# Nanobody variants against a Devosia papain-like cysteine peptidase

The target is a papain-like cysteine peptidase from an unclassified Devosia, possibly a single domain of it.

Target sequence: MQRVRAAISLGPNCRGKYHLHRVFADASPSGVFDWQVTPVEAIHCYLRQDFAGLFERADLVVRAGVVWNARYGTSHQHEFPRDLSPGQLDACYPAARARHEHLCRKTRALLGGRGPLLLVFSRPVAGEVVAELRAAVSRYNPRLAFHLVAEPAAGAVGDWTGNAEVWDELLTPFDITLLEGLAAAWRKRRRDRRRAAGRAPMPPHALP

Starting nanobody, numbered sequentially along the chain: EVQLVESGGGLVQAGGSLRLSCVASGISSSIDNAAWYRQPPGNERDWVATILGDITLYADSVKGRFTVSRDNAKNTLYLQMNSLEPEDTATYYCWDFGNEIWGQGTLVTVSS

Folding the sequences together gives this model.
């Protein structure tokens, strides 16, 4: 069992956060990659730019009810009402920007610490893609202890909340524990939330 | 397996034009969401233009001079570059957002 201070999604889609919340509940803090689709190159841009400049109004467009960042290729269904018209973007942008900045600050705080962290990448990819992401995180903060794991096998096409057995095996080696007493309290709350069937709002999973 | 191959680069004088192509192979669906980036010598890769279905967006430095387009029948993305300047000298890459892959790049050199 490998102990980590937190487990967060590194993207590229919402599947990672869905399974982290399902397994770890409130012990998995929110981050900027949780509820957006973020291509691998955009993840690198977040790290290189220290999470700055990735959500500028001039880069955003609406296509088929979905807000896209045309510069970085990210898509943002969760931060905006469903089926947003292009004319509604200006009205919605200030609140969405503030939420995106807040999540960037949370993510920066975790990645800027000492860890250890579990970072998950929710798409099967070639080993060199994972190695490059791992190197990018190390360059971002050489003092951070972390594990980076990637989804090892694809689930059914279009089933963004699926693949639970694969994710259970992927996450089994890890436990989020700060102190003995705090760990016990967190495990109890996690079990109670799962039994209560409360789920975070889940945006439609659409890969570009 | 999906591959992107850029072509159409070369040496051109300032004020000239070039058309770059990015041909996708191994794709079961057409390129729908894609972009062009460029890497000047000794510098980081910069965004140039994006196409998302019928929507296009351009970096300020290329607006009015460059045009991105797509031919779905040929699974090809194009970048028409007009009024070229020495600052446009770079290796140009296409990127497919759906498959998250880069091409190998094509070098454009604009002489003064």
């Amino acid at each position: 069992m490998q102990r980590v201070r937190a487990a967060i999604s590194l993207g590229p889609n919402c599947r990672g956060k869905y399974h982290l919340h399902r397994v770890f509940a409130d012990a998995s803090p929110s981050g900027v990659f949780d509820w957006q689709v973020t291509p691998v190159e955009a993840i690198h841009c977040y790290l290189r730019q220290d999470f700055a400049g990735l959500f500028e109004r001039a880069d955003l467009v609406v296509r088929a009810g979905v807000v896209w960042n045309a510069r970085y290729g990210t898509s943002h269904q969760h931060e905006f009402p469903r089926d947003l018209s292009p004319g509604q973007l200006d009205a919605c942008y200030p609140a969405a920007r503030a939420r995106h900045e807040h999540l960037c600050r949370k993510t920066r705080a975790l990645l800027g610490g000492r860890g250890p962290l579990l970072l998950v990448f929710s798409r099967p990819v070639a080993g060199e893609v994972v190695a490059e992401l791992r190197a990018a995180v190390s360059r971002y903060n050489p003092r951070l202890a972390f594990h980076l794991v990637a989804e090892p096998a694809a689930g059914a096409v279009g089933d963004w909340t699926g693949n639970a057995e694969v994710w259970d095996e992927l996450l089994t080696p890890f436990d989020i524990t700060l102190l003995e007493g705090l760990a016990a309290a967190w495990r109890k709350r996690r079990r109670d939330r799962r039994r209560a069937a409360g789920r975070a709002p889940m945006p439609p999973h659409a890969l570009p | 397996e999906v591959q992107l191959v850029e072509s159409g680069g070369g040496l051109v004088q300032a004020g000239g034009s070039l058309r770059l192509s990015c041909v996708a192979s191994g794709i079961s669906s057409s390129i729908d969401n894609a972009a062009w980036y460029r890497q000047p010598p000794g510098n980081e890769r910069d965004w140039v233009a994006t196409i998302l279905g019928d929507i296009t967006l351009y970096a300020d430095s290329v607006k009015g001079r460059f045009t991105v387009s797509r031919d779905n029948a040929k699974n090809t993305l194009y970048l028409q570059m007009n009024s070229l300047e020495p600052e446009d000298t770079a290796t140009y890459y296409c990127w497919d957002f759906g498959n998250e892959i880069w091409g190998q790049g094509t070098l454009v050199t604009v002489s003064s």

All structures and binding outcomes here are computed predictions, and none is a measurement.

## Phenylalanine in place of Leu57

With phenylalanine in place of Leu57 in the binder's CDR2, predicted affinity falls sharply. The leucine rests against the target's Asp59, Val61 and Ala70, whereas the variant cannot be placed on the target with confidence. Both side chains are hydrophobic, so the likely problem is the shape of the broad, rigid ring. The starting design remains the running best.

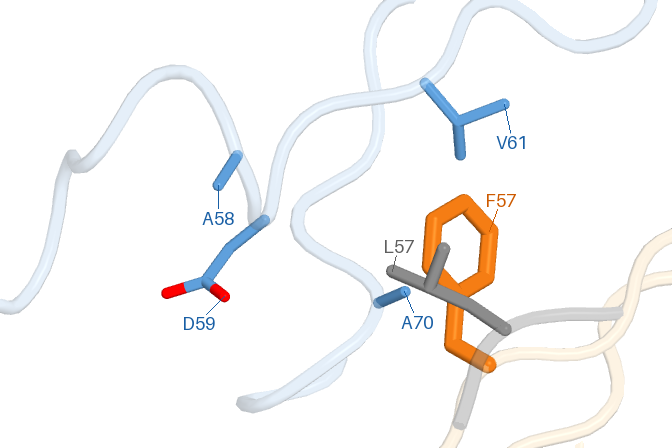
Phenylalanine in place of Leu57 near the target's Asp59, Val61 and Ala70, with the old side chain gray, the new one orange and target residues blue. Dashes in these pictures mark polar contacts in a single prediction; the text goes by what most predictions agree on, which may be fewer bonds.

## Threonine in place of Asp32, tyrosine in place of Phe97

Threonine in place of Asp32 (CDR1) and tyrosine in place of Phe97 (CDR3) are together expected to hurt. Asp32 forms a salt bridge with the target's Arg63, which neutral threonine cannot reproduce. Phe97 lies against the target's Gly73, where an added hydroxyl might lack a partner. No reliable pose emerges to separate these possibilities, and neither mutation is kept.

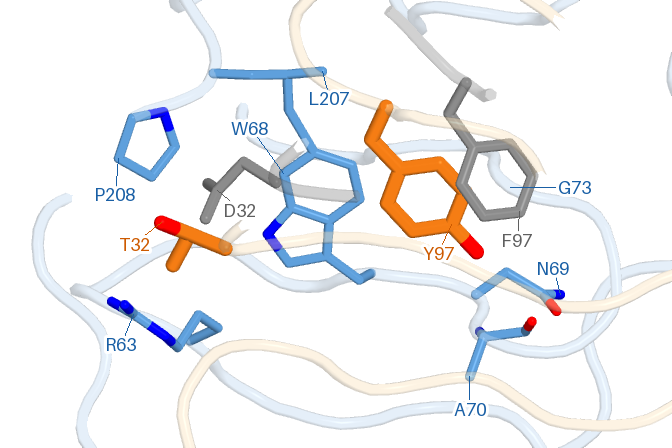
Thr32 and Tyr97 with the target's Arg63, Trp68, Ala70 and Gly73.

## Isoleucine in place of Leu52 and of Gly98

Isoleucine in place of both Leu52 (CDR2) and Gly98 (CDR3) is predicted to be helpful. Leu52 meets only the target's Trp68, while Ile52 also reaches Arg63 and Ala70, suggesting that branching nearer the backbone suits this surface. Ile98 grazes Trp68, where glycine had no stable contact. Elsewhere, the binder's Leu57 loses touch with the target's Val61. The gain belongs to the pair, and this variant becomes the running best.

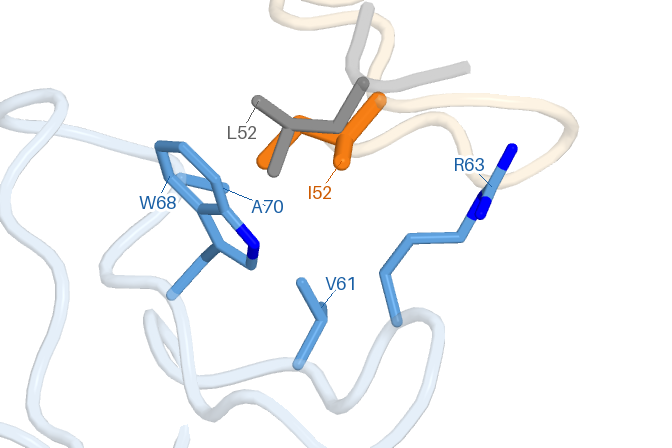
Isoleucine in place of Leu52 beside the target's Val61, Arg63, Trp68 and Ala70.

## Glutamate in place of Asp54, phenylalanine in place of Ile98

Predicted affinity falls steeply with glutamate in place of Asp54 (CDR2) and phenylalanine in place of Ile98. The old residues only brush the target, Asp54 at Arg63 and Ile98 at Trp68, and neither replacement holds a lasting contact. Such small losses do not explain so large a drop. The running best is unchanged.

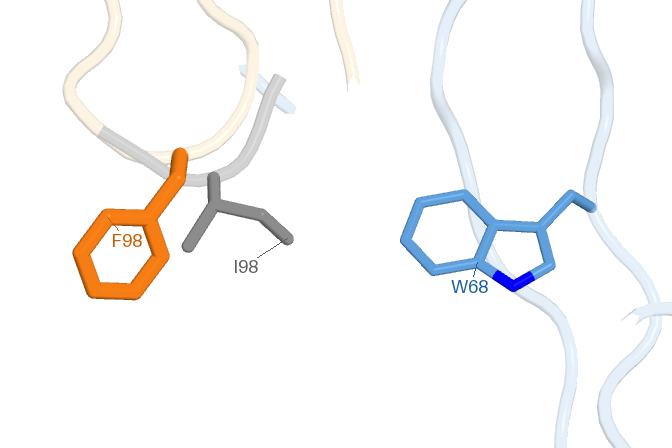
Phenylalanine in place of Ile98, shown with the target's Trp68.

## Valine in place of Asn33, phenylalanine in place of Thr50

A variant with valine in place of Asn33 (CDR1) and phenylalanine in place of Thr50 (CDR2) is predicted to be very harmful. Asn33 is at most a marginal neighbor of the target's Trp68. Thr50, however, sits against the target's Ala70 and hydrogen-bonds to its backbone. Phenylalanine has no hydroxyl and needs much more room, which may be why no dependable complex is found. Both mutations are dropped.

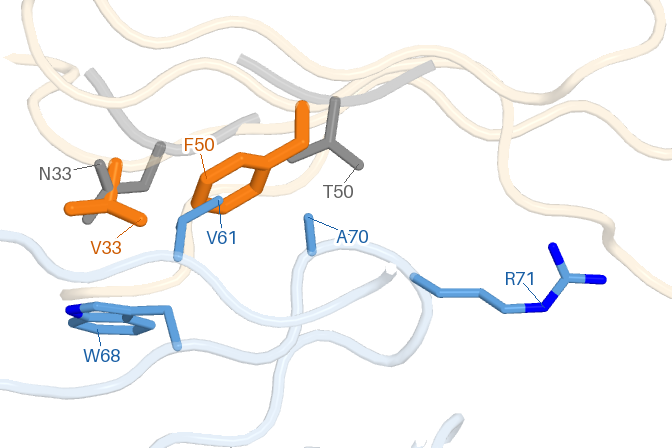
Val33 and Phe50 with the target's Val61, Trp68, Ala70 and Arg71.

## Asparagine in place of Ser30, leucine in place of Ile52

Asparagine in place of Ser30 (CDR1), combined with leucine in place of Ile52, is expected to hurt. Position 30 stays out of steady contact either way. Leucine keeps the target's Trp68 but gives up Arg63 and Ala70, a plausible source of the loss despite a new hydrogen bond from the binder's Asn33 to Arg63. The running best keeps Ser30 and Ile52.

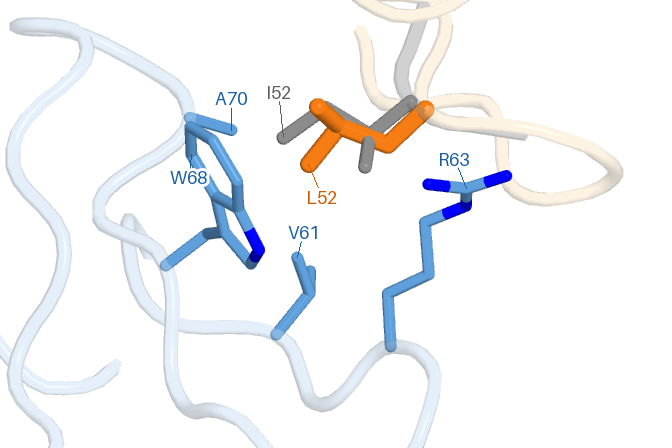
Leucine in place of Ile52 near the target's Val61, Arg63, Trp68 and Ala70.

## Tyrosine in place of Leu57, serine in place of Glu100

Tyrosine in place of Leu57 and serine in place of Glu100 (CDR3) bring a large fall in predicted affinity. Tyr57 stays on the target's Ala70 and trades Asp59 for Val61. Glu100 lies against the target's Pro39, hydrogen-bonds to the Val40 backbone and forms a salt bridge with Arg123; serine manages only a hydrogen bond to Arg123. The binder's framework Tyr37 also loses its hydrogen bond to the target's Arg71 backbone. Either the ring or the missing charge could be responsible, and the variant is set aside.

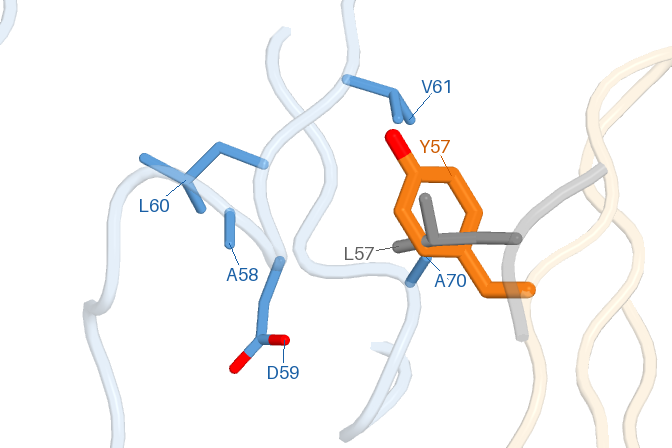
Tyrosine in place of Leu57 beside the target's Asp59, Val61 and Ala70.

## Arginine in place of Thr50

On its own, arginine in place of Thr50 is predicted to be very harmful. Threonine's close fit and backbone hydrogen bond at the target's Ala70 give way to a complex too uncertain to interpret. Arginine can donate hydrogen bonds, but it is long and charged, and this site probably needs a polar group on a short side chain. Thr50 stays.

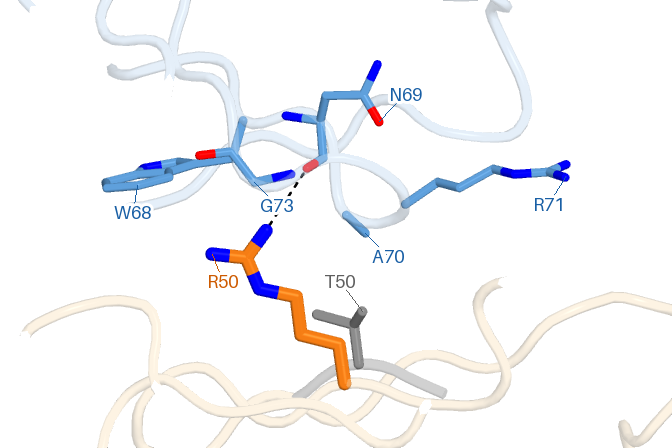
Arginine in place of Thr50 with the target's Trp68, Ala70 and Arg71.

## Valine in place of Thr50, glutamate in place of Phe97

Valine in place of Thr50, alongside glutamate in place of Phe97, is expected to hurt badly. Valine matches threonine's shape but lacks the hydroxyl to bond with the target's Ala70 backbone. Glutamate puts a charge where a nonpolar ring covered the target's Gly73. With no trustworthy pose, the blame cannot be divided, and the running best stands.

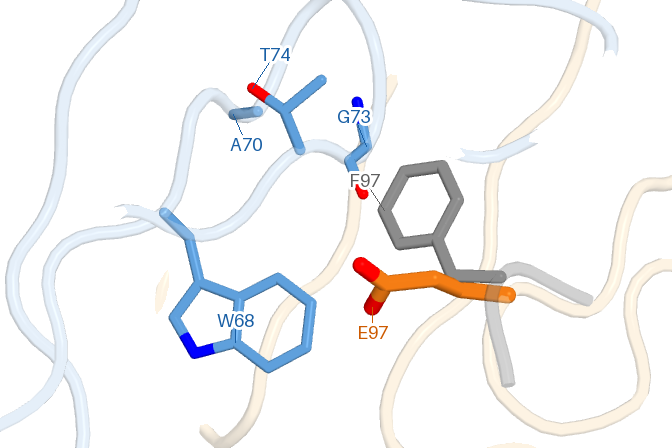
Glutamate in place of Phe97, laid onto the earlier design's pose near the target's Trp68, Ala70 and Gly73.

## Leucine in place of Ile52, serine in place of Glu100

Predicted affinity falls with leucine in place of Ile52 and serine in place of Glu100. Leucine retains the target's Trp68 and Ala70 but not Arg63, which gains a hydrogen bond from the binder's Asn33. Serine merely touches the target's Val40, giving up the backbone hydrogen bond there, the Pro39 contact and the Arg123 salt bridge. Both positions engage less of the target, and neither mutation is carried forward.

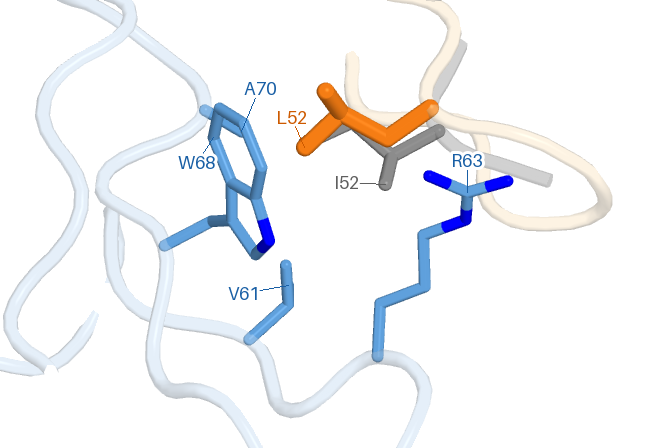
Leucine in place of Ile52 with the target's Val61, Arg63, Trp68 and Ala70.

## Glutamate in place of Asp54, valine in place of Ile55

Glutamate in place of Asp54 and valine in place of Ile55, both in CDR2, are predicted to be harmless, with no clear benefit. The longer acid turns a faint contact with the target's Arg63 into a salt bridge. Valine meets the target's Val61 and Arg63 as isoleucine does, and the binder's Leu57 regains Val61. Extra contacts evidently need not raise predicted affinity. The result also makes Phe98 the likelier culprit in the earlier Glu54 variant. The running best is retained.

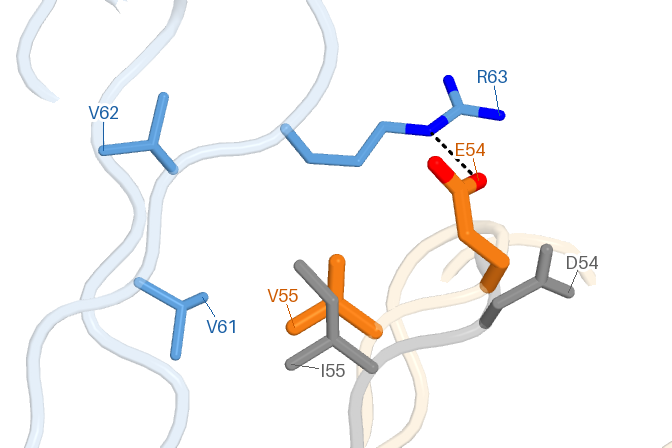
Glu54 and Val55 beside the target's Val61, Val62 and Arg63.

## Aspartate in place of Glu100

With aspartate in place of Glu100, predicted affinity rises. The shorter acid preserves the contact with the target's Pro39, the hydrogen bond to the Val40 backbone and the salt bridge with Arg123, and now also nestles against that arginine. Elsewhere, the binder's Glu44 meets the target's Arg48, and its Trp95 meets the target's Gly73. The same charge on a shorter arm seems to allow a closer fit. Asp100 joins the running best.

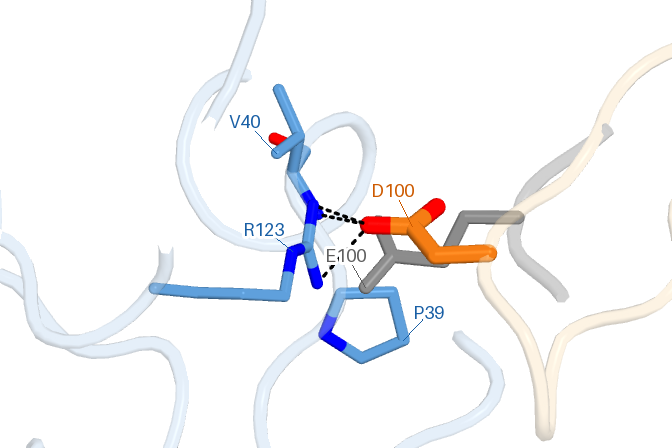
Aspartate in place of Glu100 with the target's Pro39, Val40 and Arg123.

## Valine in place of Asn33, lysine in place of Leu57

Valine in place of Asn33 and lysine in place of Leu57 are expected to help. Val33 settles against the target's Trp68, where asparagine had no firm contact. Lys57 keeps the target's Ala70, exchanges Asp59 for Val61 and hydrogen-bonds to the Ala58 backbone. Its flexible chain plausibly supplies nonpolar contact while delivering a polar tip, in a place where both aromatic variants fared poorly. The binder's Ile52 also gains Val61 and its Phe97 gains Ala70, while its Trp95 leaves Gly73. Both mutations enter the running best.

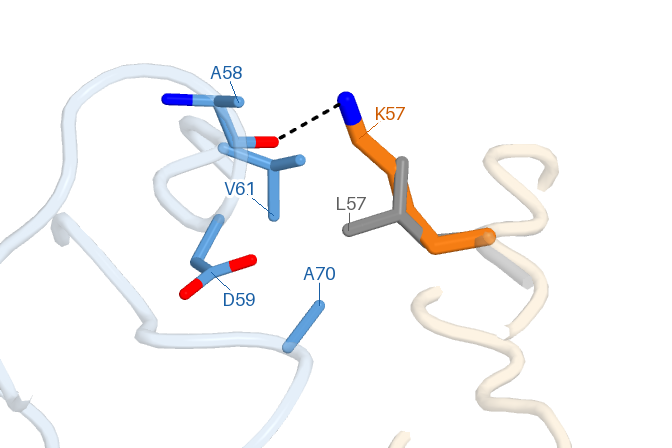
Lysine in place of Leu57 near the target's Ala58, Asp59, Val61 and Ala70.

## Serine in place of Val33

Serine in place of Val33 leaves predicted affinity essentially unchanged. The smaller, polar residue only skims the target's Trp68, and the binder's Ile52 and Phe97 lose their new contacts with the target's Val61 and Ala70, respectively. These contacts appear dispensable, which suggests that Lys57 supplied much of the preceding gain. The running best keeps Val33.

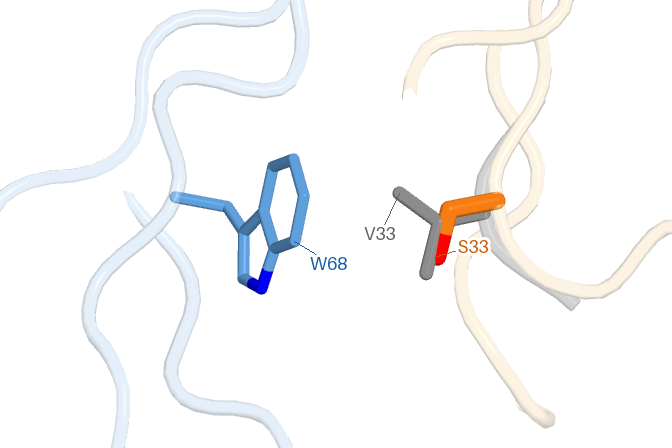
Serine in place of Val33 beside the target's Trp68.

## Asparagine in place of Val33, serine in place of Asp100

Asparagine in place of Val33, together with serine in place of Asp100, is predicted to be strongly harmful. Asn33 still lies against the target's Trp68, but Ser100 hardly reaches the target's Pro39 and Arg123, losing both the salt bridge and the Val40 backbone hydrogen bond. Three other binder contacts disappear: the Asp32 salt bridge to Arg63, Ile52 with Val61, and Trp95 with Tyr72. Given the tolerance at position 33, the missing acid is the likelier cause. The variant is discarded.

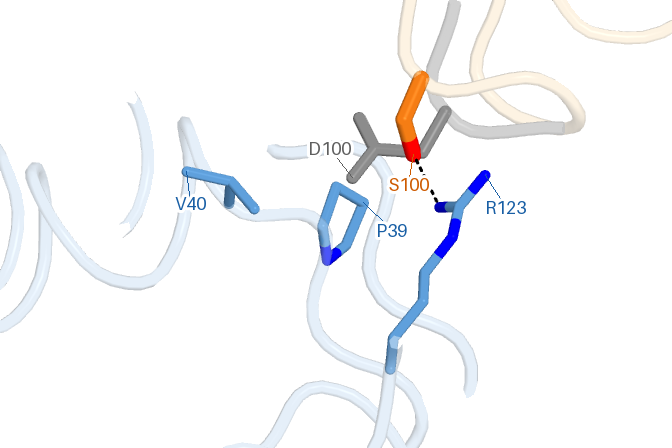
Serine in place of Asp100 with the target's Pro39, Val40 and Arg123.

## Methionine in place of Ile52, arginine in place of Gly53

Methionine in place of Ile52 and arginine in place of Gly53 (CDR2) lower predicted affinity. Methionine preserves isoleucine's contacts with the target's Val61, Arg63, Trp68 and Ala70, and the binder's Val33 gains Arg63. However, where glycine just brushed Arg63, the new arginine brings a second positive charge close to it. Repulsion is a reasonable explanation, though the mutations are not separated. The running best holds.

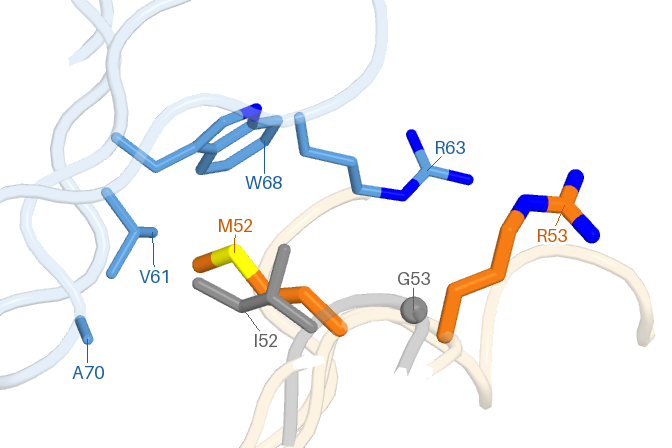
Met52 and Arg53 near the target's Val61, Arg63, Trp68 and Ala70.

## Isoleucine in place of Thr50, tyrosine in place of Phe97

Isoleucine in place of Thr50 and tyrosine in place of Phe97 are expected to hurt severely. Isoleucine cannot make threonine's hydrogen bond to the target's Ala70 backbone, and tyrosine adds a hydroxyl to a ring that now lies against the target's Trp68, Ala70 and Gly73. The variant has no credible placement, like every other that replaces either residue. Neither mutation is adopted.

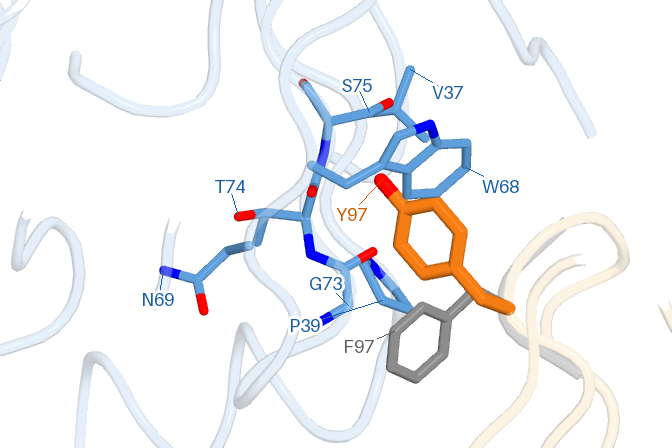
Tyrosine in place of Phe97, laid onto the earlier design's pose near the target's Trp68, Asn69 and Gly73.

## Tyrosine in place of Ile55, valine in place of Lys57

Predicted affinity falls a long way with tyrosine in place of Ile55 and valine in place of Lys57. Tyr55 keeps isoleucine's contact with the target's Val61. Val57, short and nonpolar, loses both Val61 and the hydrogen bond to the target's Ala58 backbone, and only grazes Ala70. The binder's framework Trp47 also slips off Ala70. The contacts point toward the loss of lysine, although tyrosine's bulk may contribute. The running best is unchanged.

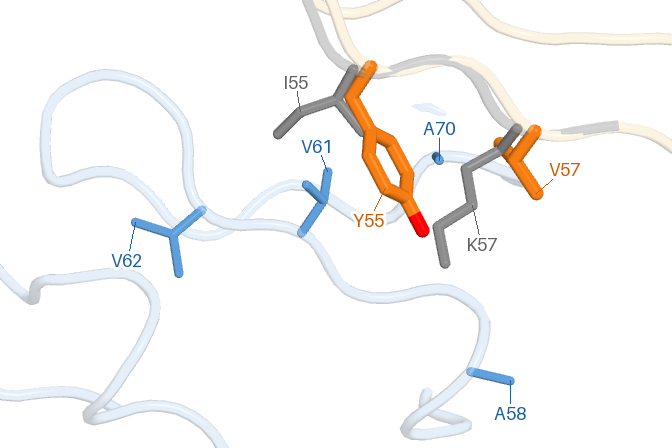
Tyr55 and Val57 with the target's Ala58, Val61, Val62 and Ala70.

## The final design

The overall best carries Val33, Ile52, Lys57, Ile98 and Asp100. Its predicted affinity is far above that of the starting design, and its interface is modelled with confidence.

Final sequence: EVQLVESGGGLVQAGGSLRLSCVASGISSSIDVAAWYRQPPGNERDWVATIIGDITKYADSVKGRFTVSRDNAKNTLYLQMNSLEPEDTATYYCWDFINDIWGQGTLVTVSS

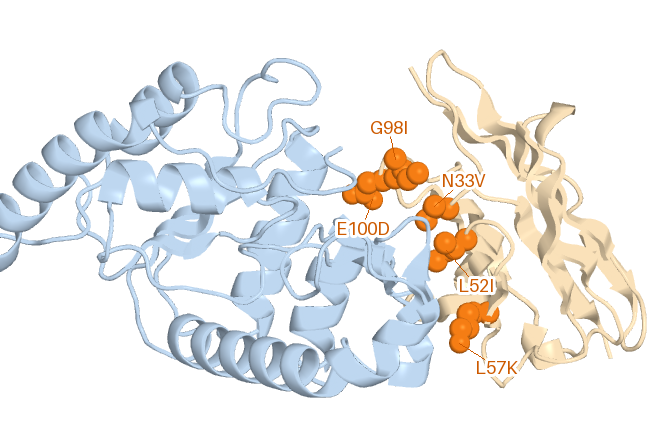
The whole final complex, with the target pale blue, the binder pale orange and side chains that differ from the start as orange spheres.

## What the predictions favor against this target

Around the target's Trp68 to Gly73, the predictions favor close nonpolar contact combined with backbone hydrogen bonds. Binder position 50 suits a small threonine that bonds to Ala70, and every variant replacing it fares far worse. Isoleucine at 52 spans the target's Val61, Arg63, Trp68 and Ala70, with Phe97 and Ile98 also against Trp68. Position 57 suits a long, flexible lysine that reaches the Ala58 backbone.

The target's arginines are met by binder acids: Arg123 by a short aspartate at 100, Arg63 by Asp32, and Arg48 by Glu44. Glu44 is untested, as are the binder's Tyr37, Trp47, Trp95 and Trp102, which add aromatic contacts and backbone hydrogen bonds. Position 33 accepts valine or serine.

The predictions most directly disfavor phenylalanine at 57 and arginine at 50. Paired mutations also argue against losing the acid at 100 or 32, placing a positive charge beside the target's Arg63, using leucine at 52, tyrosine or valine at 57, a polar group at 97, or phenylalanine at 98.